# A nanobody against a family 104 glycoside hydrolase

The target was a glycoside hydrolase family 104 protein from Hyphomicrobiales.

Target sequence: MDKTVPAGAAILLDFIGDIEAPRGYDVIYGNNQNKLPIPITNMTIGKLIDAQASFTKRFKSSASGRYQFMRATLQDLSRELGLRGTQVFDANLQDRLAFYLLKRRGYDDYVSGKISRAEFGKRLAQEWASLPVLAAVKGAHRDLKRGQSYYAGDPLNKSLVSPEKVEAVLDRVKTAPSGVTSMPVGVPVPQSSTSFWASVFAAIAAFFGGGK

Starting nanobody, numbered sequentially along the chain: QVQLQESGGGLVQAGGSLRLSCTTSGFTLSTSTMSWFRQAPGEEREFVGEISWSGSSTRYADSVKGRFTISRDNAKNTFYLQMNSLKTEDTAVYYCARRLSMFSDYDSELFYDPWGQGTQVTVSS

Predicted complex (target, then binder):
Amino acid sequence: MDKTVPAGAAILLDFIGDIEAPRGYDVIYGNNQNKLPIPITNMTIGKLIDAQASFTKRFKSSASGRYQFMRATLQDLSRELGLRGTQVFDANLQDRLAFYLLKRRGYDDYVSGKISRAEFGKRLAQEWASLPVLAAVKGAHRDLKRGQSYYAGDPLNKSLVSPEKVEAVLDRVKTAPSGVTSMPVGVPVPQSSTSFWASVFAAIAAFFGGGK
Amino acid sequence: QVQLQESGGGLVQAGGSLRLSCTTSGFTLSTSTMSWFRQAPGEEREFVGEISWSGSSTRYADSVKGRFTISRDNAKNTFYLQMNSLKTEDTAVYYCARRLSMFSDYDSELFYDPWGQGTQVTVSS
Repeated sequence: MDKTVPAGAAILLDFIGDIEAPRGYDVIYGNNQNKLPIPITNMTIGKLIDAQASFTKRFKSSASGRYQFMRATLQDLSRELGLRGTQVFDANLQDRLAFYLLKRRGYDDYVSGKISRAEFGKRLAQEWASLPVLAAVKGAHRDLKRGQSYYAGDPLNKSLVSPEKVEAVLDRVKTAPSGVTSMPVGVPVPQSSTSFWASVFAAIAAFFGGGK
Repeated sequence: QVQLQESGGGLVQAGGSLRLSCTTSGFTLSTSTMSWFRQAPGEEREFVGEISWSGSSTRYADSVKGRFTISRDNAKNTFYLQMNSLKTEDTAVYYCARRLSMFSDYDSELFYDPWGQGTQVTVSS
């Protein structure tokens, strides 16, 4: 786990990663990582995005890494965060990118109490289809019950974990000691992690839409 | 309330152009993947095209590729469908939808919530 990820977020990302890619950071969809010339953690992010163009045809999905990043998602993250194509797609970069996705789904609002556990759990279930909804939800096509995938009715998407287990993890996330959730502005030597979090805070400030 | 509202539909001659708008509220447009669908009378709703949440990636149905362009204006909470070289078979109700799922490798209506009310496009010969 990257050391710049807060302790609460690290608990949640380890839980998600164990569900999405239990074999680790080199996993690609369908466990086809042994068909690659090198591990994805040894690729630059630019090289990985280029390789992902073929993964859908070869392996049925572009999903890559611990958190199963789609090609379009990595392209968007690269543009949004100003990532250099020469950055290695190592475990630390994967953890930081996944934490950015948690923040987009309301991680800070959950740990501050602005949104409920059930609401944050729903947003996680929207992001990762393997996670269940924690309470009844009115869906676009039908109502969902506690423990169902957000995408129930699709034969390929089902919950892989109980709602009780997700709730226990989210309670641990909320009670975790405060970690480094703010990055210093104006750090003189750009390290990839420091520069990364400066970009994340700028992007989140631009994305503030009100907490209704 | 998360809401979507389409506008800009109407009657247009074949070979003409039309621009549809989708105005969004109750969510952050710049963090959402957005799609266009259409439905002709008596047919199932079909995918038209999609723009990723950062705007870095677009994809289109083969039937519209090269003629239709999706764009967004995050400052106005609006995304667009520019339709050029319109054909009579483009006649349909056009819907915008927010994509909730990160699955970009196949389509399902279950991956979208909410949907707009739709806007009619009619292409005359």

All structures and outcomes described here were computed, so they are plausible predictions that no experiment has checked.

## The CDR3 and CDR2 contacts

The first variant carried Asp105Val in CDR3. The aspartate had hydrogen-bonded to the target's Thr56, Ser61 and Ser62 backbone, and lay against Met70. Predicted affinity hardly moved, and the starting design remained the baseline. Valine found no lasting partner, while the binder's Phe103 gained contact with target Phe69. The aspartate's hydrogen bonds apparently gave little net benefit.

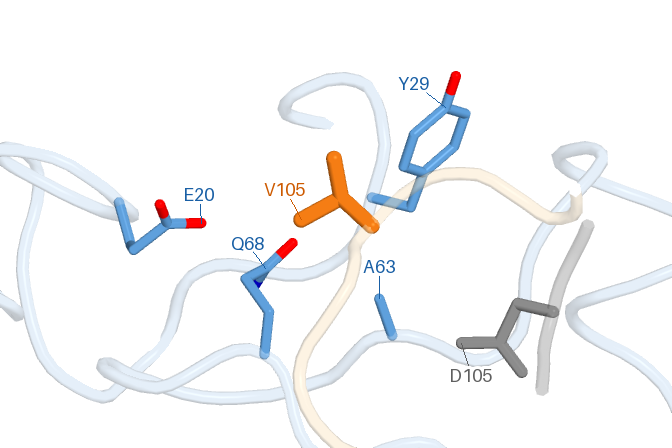
Asp105Val, with the old side chain in gray overlaid on the new pose, the new one in orange, and target Glu20, Tyr29, Ala63 and Gln68 in blue. These views use one predicted model apiece and draw its polar contacts as dashes; some don't hold up in repeat predictions, and the text doesn't count them.

Ser54Asp changed a CDR2 serine that hydrogen-bonded to target Asp76. Predicted affinity was far lower, and the nanobody could not be placed reliably. Repulsion is the likely cause, since a hydroxyl that suited Asp76 had become a second carboxylate.

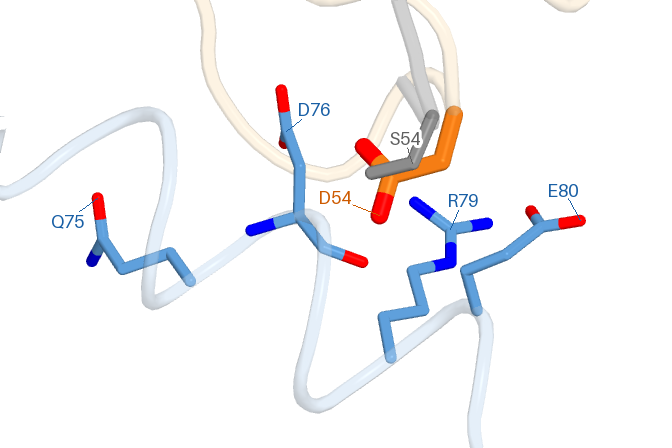
Ser54Asp overlaid on the earlier pose, with target Gln75, Asp76, Arg79 and Glu80.

Phe111Met replaced a CDR3 ring resting on target Tyr151 and Asp154. This mutation was expected to enhance affinity, and it entered the baseline. Methionine kept only the Tyr151 contact, and the nanobody shifted, giving its Ser54 backbone new hydrogen bonds to target Asp76 and Arg79. A flexible side chain may have let CDR2 settle more closely.

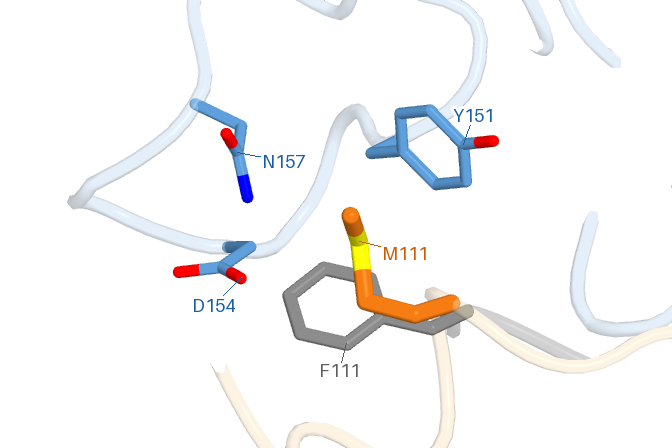
Phe111Met beside target Tyr151, Asp154 and Asn157.

The next variant combined Trp53Asp and Asp105His. In CDR2, Trp53 had hydrogen-bonded to target Asp76 and packed against Leu77, Glu80 and Arg104, while Asp105 touched target Ser61 and Met70. Predicted affinity fell sharply, and the pair was dropped. No trustworthy pose emerged. Putting a small acid in place of a large ring near two target acids seems the likelier problem, although the mutations were not separated.

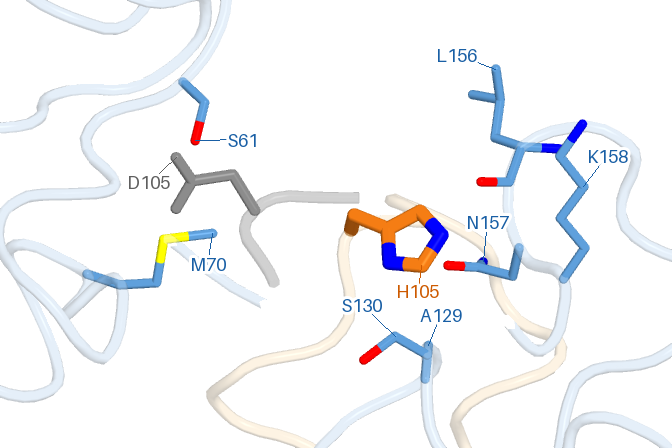
Asp105His overlaid on the earlier pose, near target Ser61, Met70, Ala129 and Asn157.

## Around the target's Arg104 and Glu127

Thr31Asp in CDR1 came with Ser108Arg in CDR3. Thr31 had a backbone hydrogen bond to target Arg104 and touched Pro188, whereas Ser108 only grazed target Asp154. Together they left predicted affinity about the same, and neither was kept. In a shifted pose, Asp31 retained the backbone bond and Arg108 formed a salt bridge with Asp154, but the binder's Tyr106 lost its bond to that aspartate. Gains and losses may have cancelled.

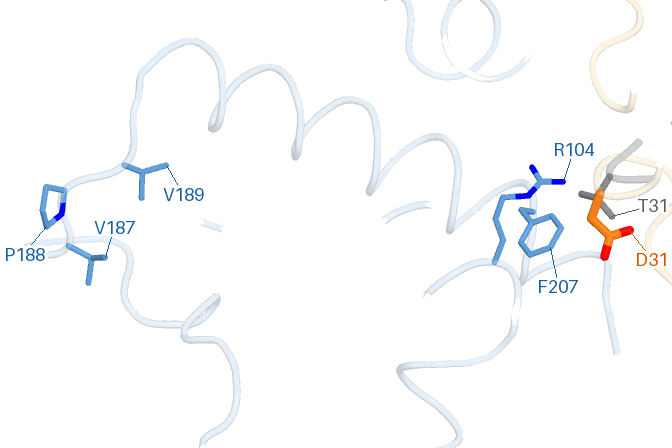
Thr31Asp with target Arg104, Pro188 and Phe207.

Trp53Asn removed the indole lying among target Asp76, Leu77, Glu80 and Arg104. The variant had lower predicted affinity than the baseline. Asparagine kept a backbone bond to Asp76 and hydrogen-bonded to Glu80, but no longer reached Leu77 or Arg104. A polar contact probably could not repay the loss of the ring's broad packing surface.

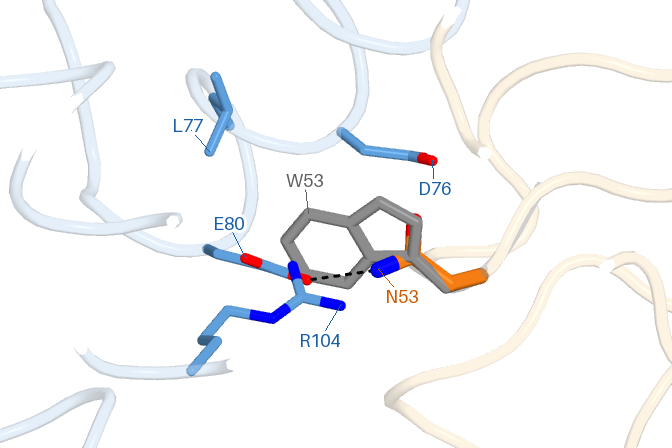
Trp53Asn among target Asp76, Leu77, Glu80 and Arg104.

Met102Arg altered a CDR3 residue that touched target Arg104 and bonded through its backbone to Thr73 and Glu127. It was expected to reduce affinity greatly. Arginine did form a salt bridge with Glu127, but the pose shifted, both backbone bonds disappeared, and neighbouring Phe103 came away from target Phe69 and Leu101. Accommodating the long, charged side chain seems to have unseated the loop.

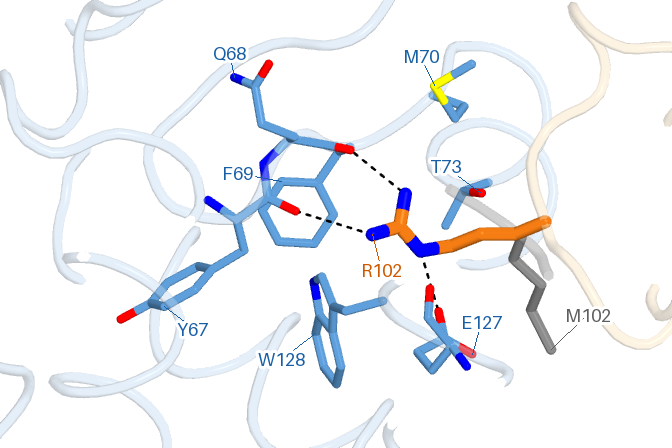
Met102Arg near target Phe69, Thr73, Glu127 and Trp128.

Ser32Tyr and Met102His were then made together. Ser32 in CDR1 had no stable contact, and Met102 held the backbone bonds to target Thr73 and Glu127. Predicted affinity rose, making this variant the baseline. His102 preserved both bonds and added a side-chain hydrogen bond to Glu127. Tyr32 lay against target Arg105, and the binder's Thr31 gained hydrogen bonds to the same arginine. Either mutation could have helped, and this variant alone could not divide the credit.

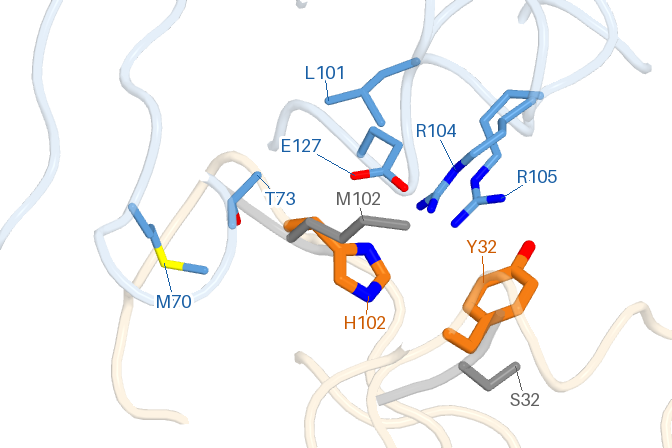
Met102His and Ser32Tyr with target Thr73, Arg104, Arg105 and Glu127.

## CDR1 and the length of CDR3

Ser30Ile was paired with Asp105Tyr. Ser30 had no regular partner, while Asp105 engaged target Ser61, Ser62 and Met70. The pair was expected to reduce affinity and was set aside. The Ile30 backbone bonded to target Arg104 and Tyr105 to target Glu20, but the binder's Ser54 and Tyr112 lost backbone bonds to target Asp76 and His141, respectively. The new contacts may have come at the expense of fit elsewhere, with neither mutation clearly responsible.

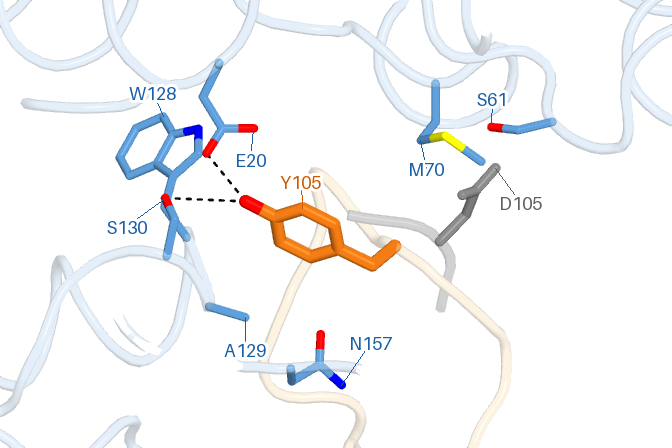
Asp105Tyr near target Glu20, Ser61, Met70 and Trp128.

Pro114Leu changed a residue at the base of CDR3 that made no persistent contact with the target. Predicted affinity was much lower. Leucine made none either, yet the nanobody shifted and its Thr31 lost the hydrogen bonds to target Arg105. Proline restricts the backbone, so it probably helped hold the loop in shape.

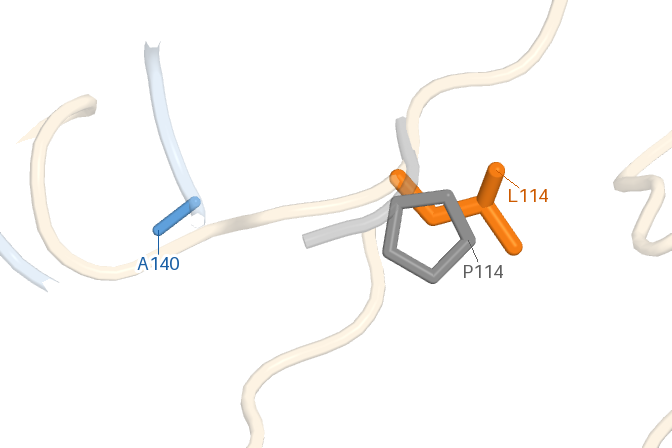
Pro114Leu with target Ala140.

Phe103Val and Leu110His changed two hydrophobic CDR3 residues at once. Phe103 had nestled among target Tyr67, Phe69, Leu101, Glu127 and Trp128, and Leu110 lay against target His141, Tyr151, Gly153 and Asp154. A large drop in predicted affinity followed. The nanobody adopted a different pose, with Val103 on Tyr151 and His110 only brushing His141. At least one of the original side chains was probably an anchor.

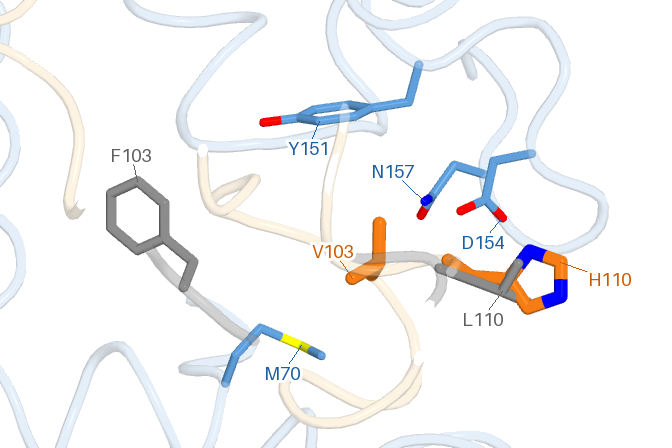
Phe103Val and Leu110His, with the old binder overlaid on the new pose, near target Met70, Tyr151, Asp154 and Asn157.

His102Met restored methionine while keeping Tyr32, removing the imidazole that bonded to target Glu127. Predicted affinity was lower, so histidine stayed. Methionine kept the backbone bonds and touched target Leu101, but the side-chain bond was gone, as was one between binder Thr31 and target Arg105. This isolated a contribution from histidine, which plausibly engaged Glu127 without displacing the loop as arginine had.

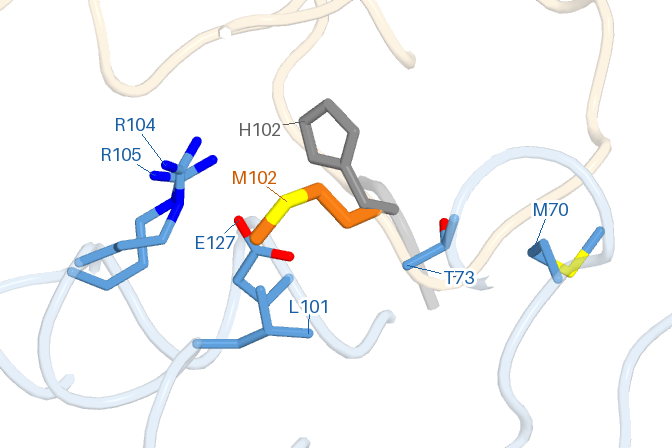
His102Met among target Thr73, Leu101, Arg105 and Glu127.

Tyr32Phe took the hydroxyl off the ring resting on target Arg105. Affinity was predicted to be essentially unchanged, and the baseline kept tyrosine. Phenylalanine made the same contact, suggesting that the ring was sufficient, as is common where aromatic residues meet arginine.

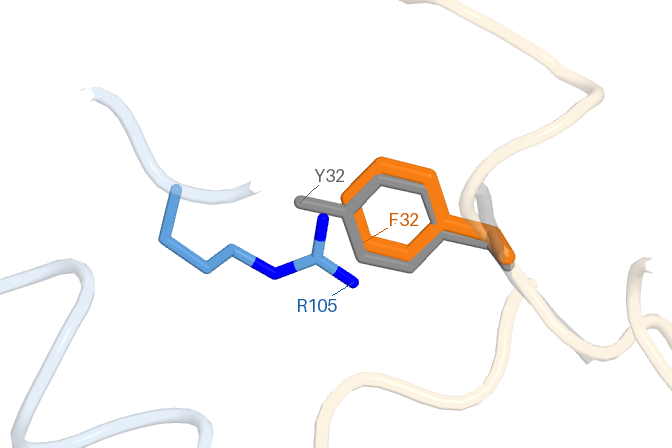
Tyr32Phe beside target Arg105.

## CDR3 near the target's Ala129 and Asn157

Tyr106Ser trimmed a side chain that by then lay against target Ala129 and Asn157. Predicted affinity was higher, and the mutation was carried forward. Serine had no sustained contact, so the contacts do not explain the gain. The bulky ring may simply have been awkward to accommodate.

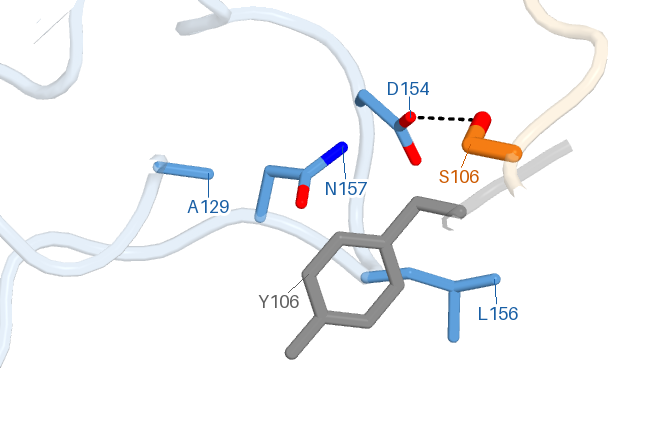
Tyr106Ser with target Ala129, Asp154, Leu156 and Asn157.

Ser108Arg returned on its own, at a position now without a steady partner. This time it was expected to reduce affinity, and serine stayed. Arginine did not recover its earlier salt bridge to target Asp154, and the binder's Gly55, Ser56 and Asp105 lost contacts with target Arg79, Gln75 and Ser61, respectively. Its effect may depend on the surrounding sequence, but neither variant containing it had improved on its baseline.

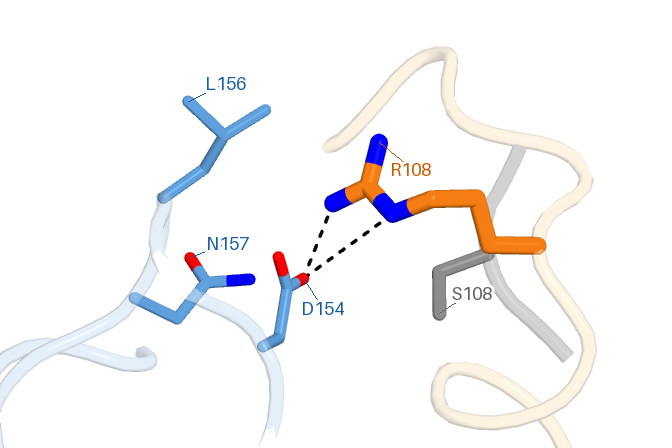
Ser108Arg near target Asp154, Leu156 and Asn157.

Ser104Tyr enlarged a residue that had only skimmed target Met70. The result was lower predicted affinity. Tyrosine packed against target Ala129 and hydrogen-bonded to its backbone, which leaves the loss unexplained by contacts alone. Taken with Tyr106Ser, it hints that bulk in this part of the loop carried a cost.

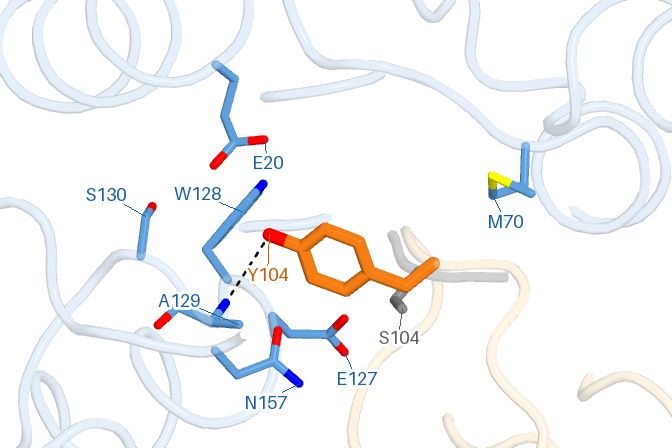
Ser104Tyr among target Met70, Trp128, Ala129 and Asn157.

## The interface as a whole

The best design combined Ser32Tyr, Met102His, Tyr106Ser and Phe111Met, and its predicted affinity was far higher than that of the start, with a confidently modelled interface.

Final sequence: QVQLQESGGGLVQAGGSLRLSCTTSGFTLSTYTMSWFRQAPGEEREFVGEISWSGSSTRYADSVKGRFTISRDNAKNTFYLQMNSLKTEDTAVYYCARRLSHFSDSDSELMYDPWGQGTQVTVSS

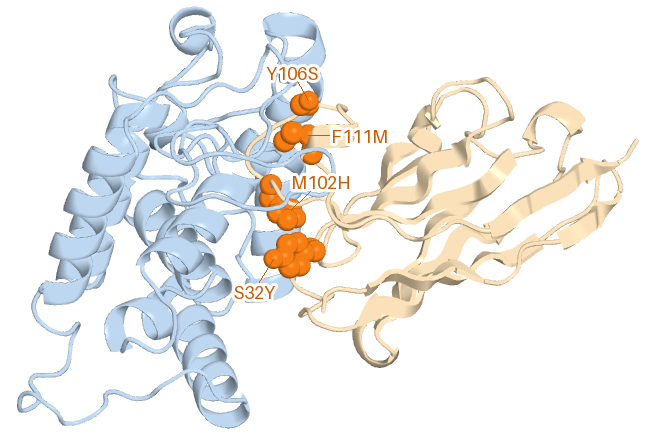
The final complex, with the target in pale blue, the binder in pale orange and the side chains that differ from the start as orange spheres.

The predictions favor a binder that engages this target with all three loops. In CDR2, that means small hydroxyl side chains at 52, 54 and 56 around target Asp76, and tryptophan at 53 against target Leu77 and Arg104. In CDR1, Thr31 and an aromatic ring at 32, either tyrosine or phenylalanine, suit target Arg104 and Arg105.

In CDR3, they favor histidine at 102 for target Glu127, methionine over phenylalanine at 111 for target Tyr151, and proline at 114. Hydrophobic Phe103 and Leu110 are best retained, facing target Phe69 and Trp128 in one case and His141 in the other, although they were only tested together. Serine is preferred at 104, 106 and 108, while position 105 tolerated valine.

The predictions argue against acidic side chains near target Asp76, a small residue at binder position 53, arginine at 102, and tyrosine at 104 or 106. They also caution against adding a salt bridge or hydrogen bond at the cost of existing backbone bonds and packing.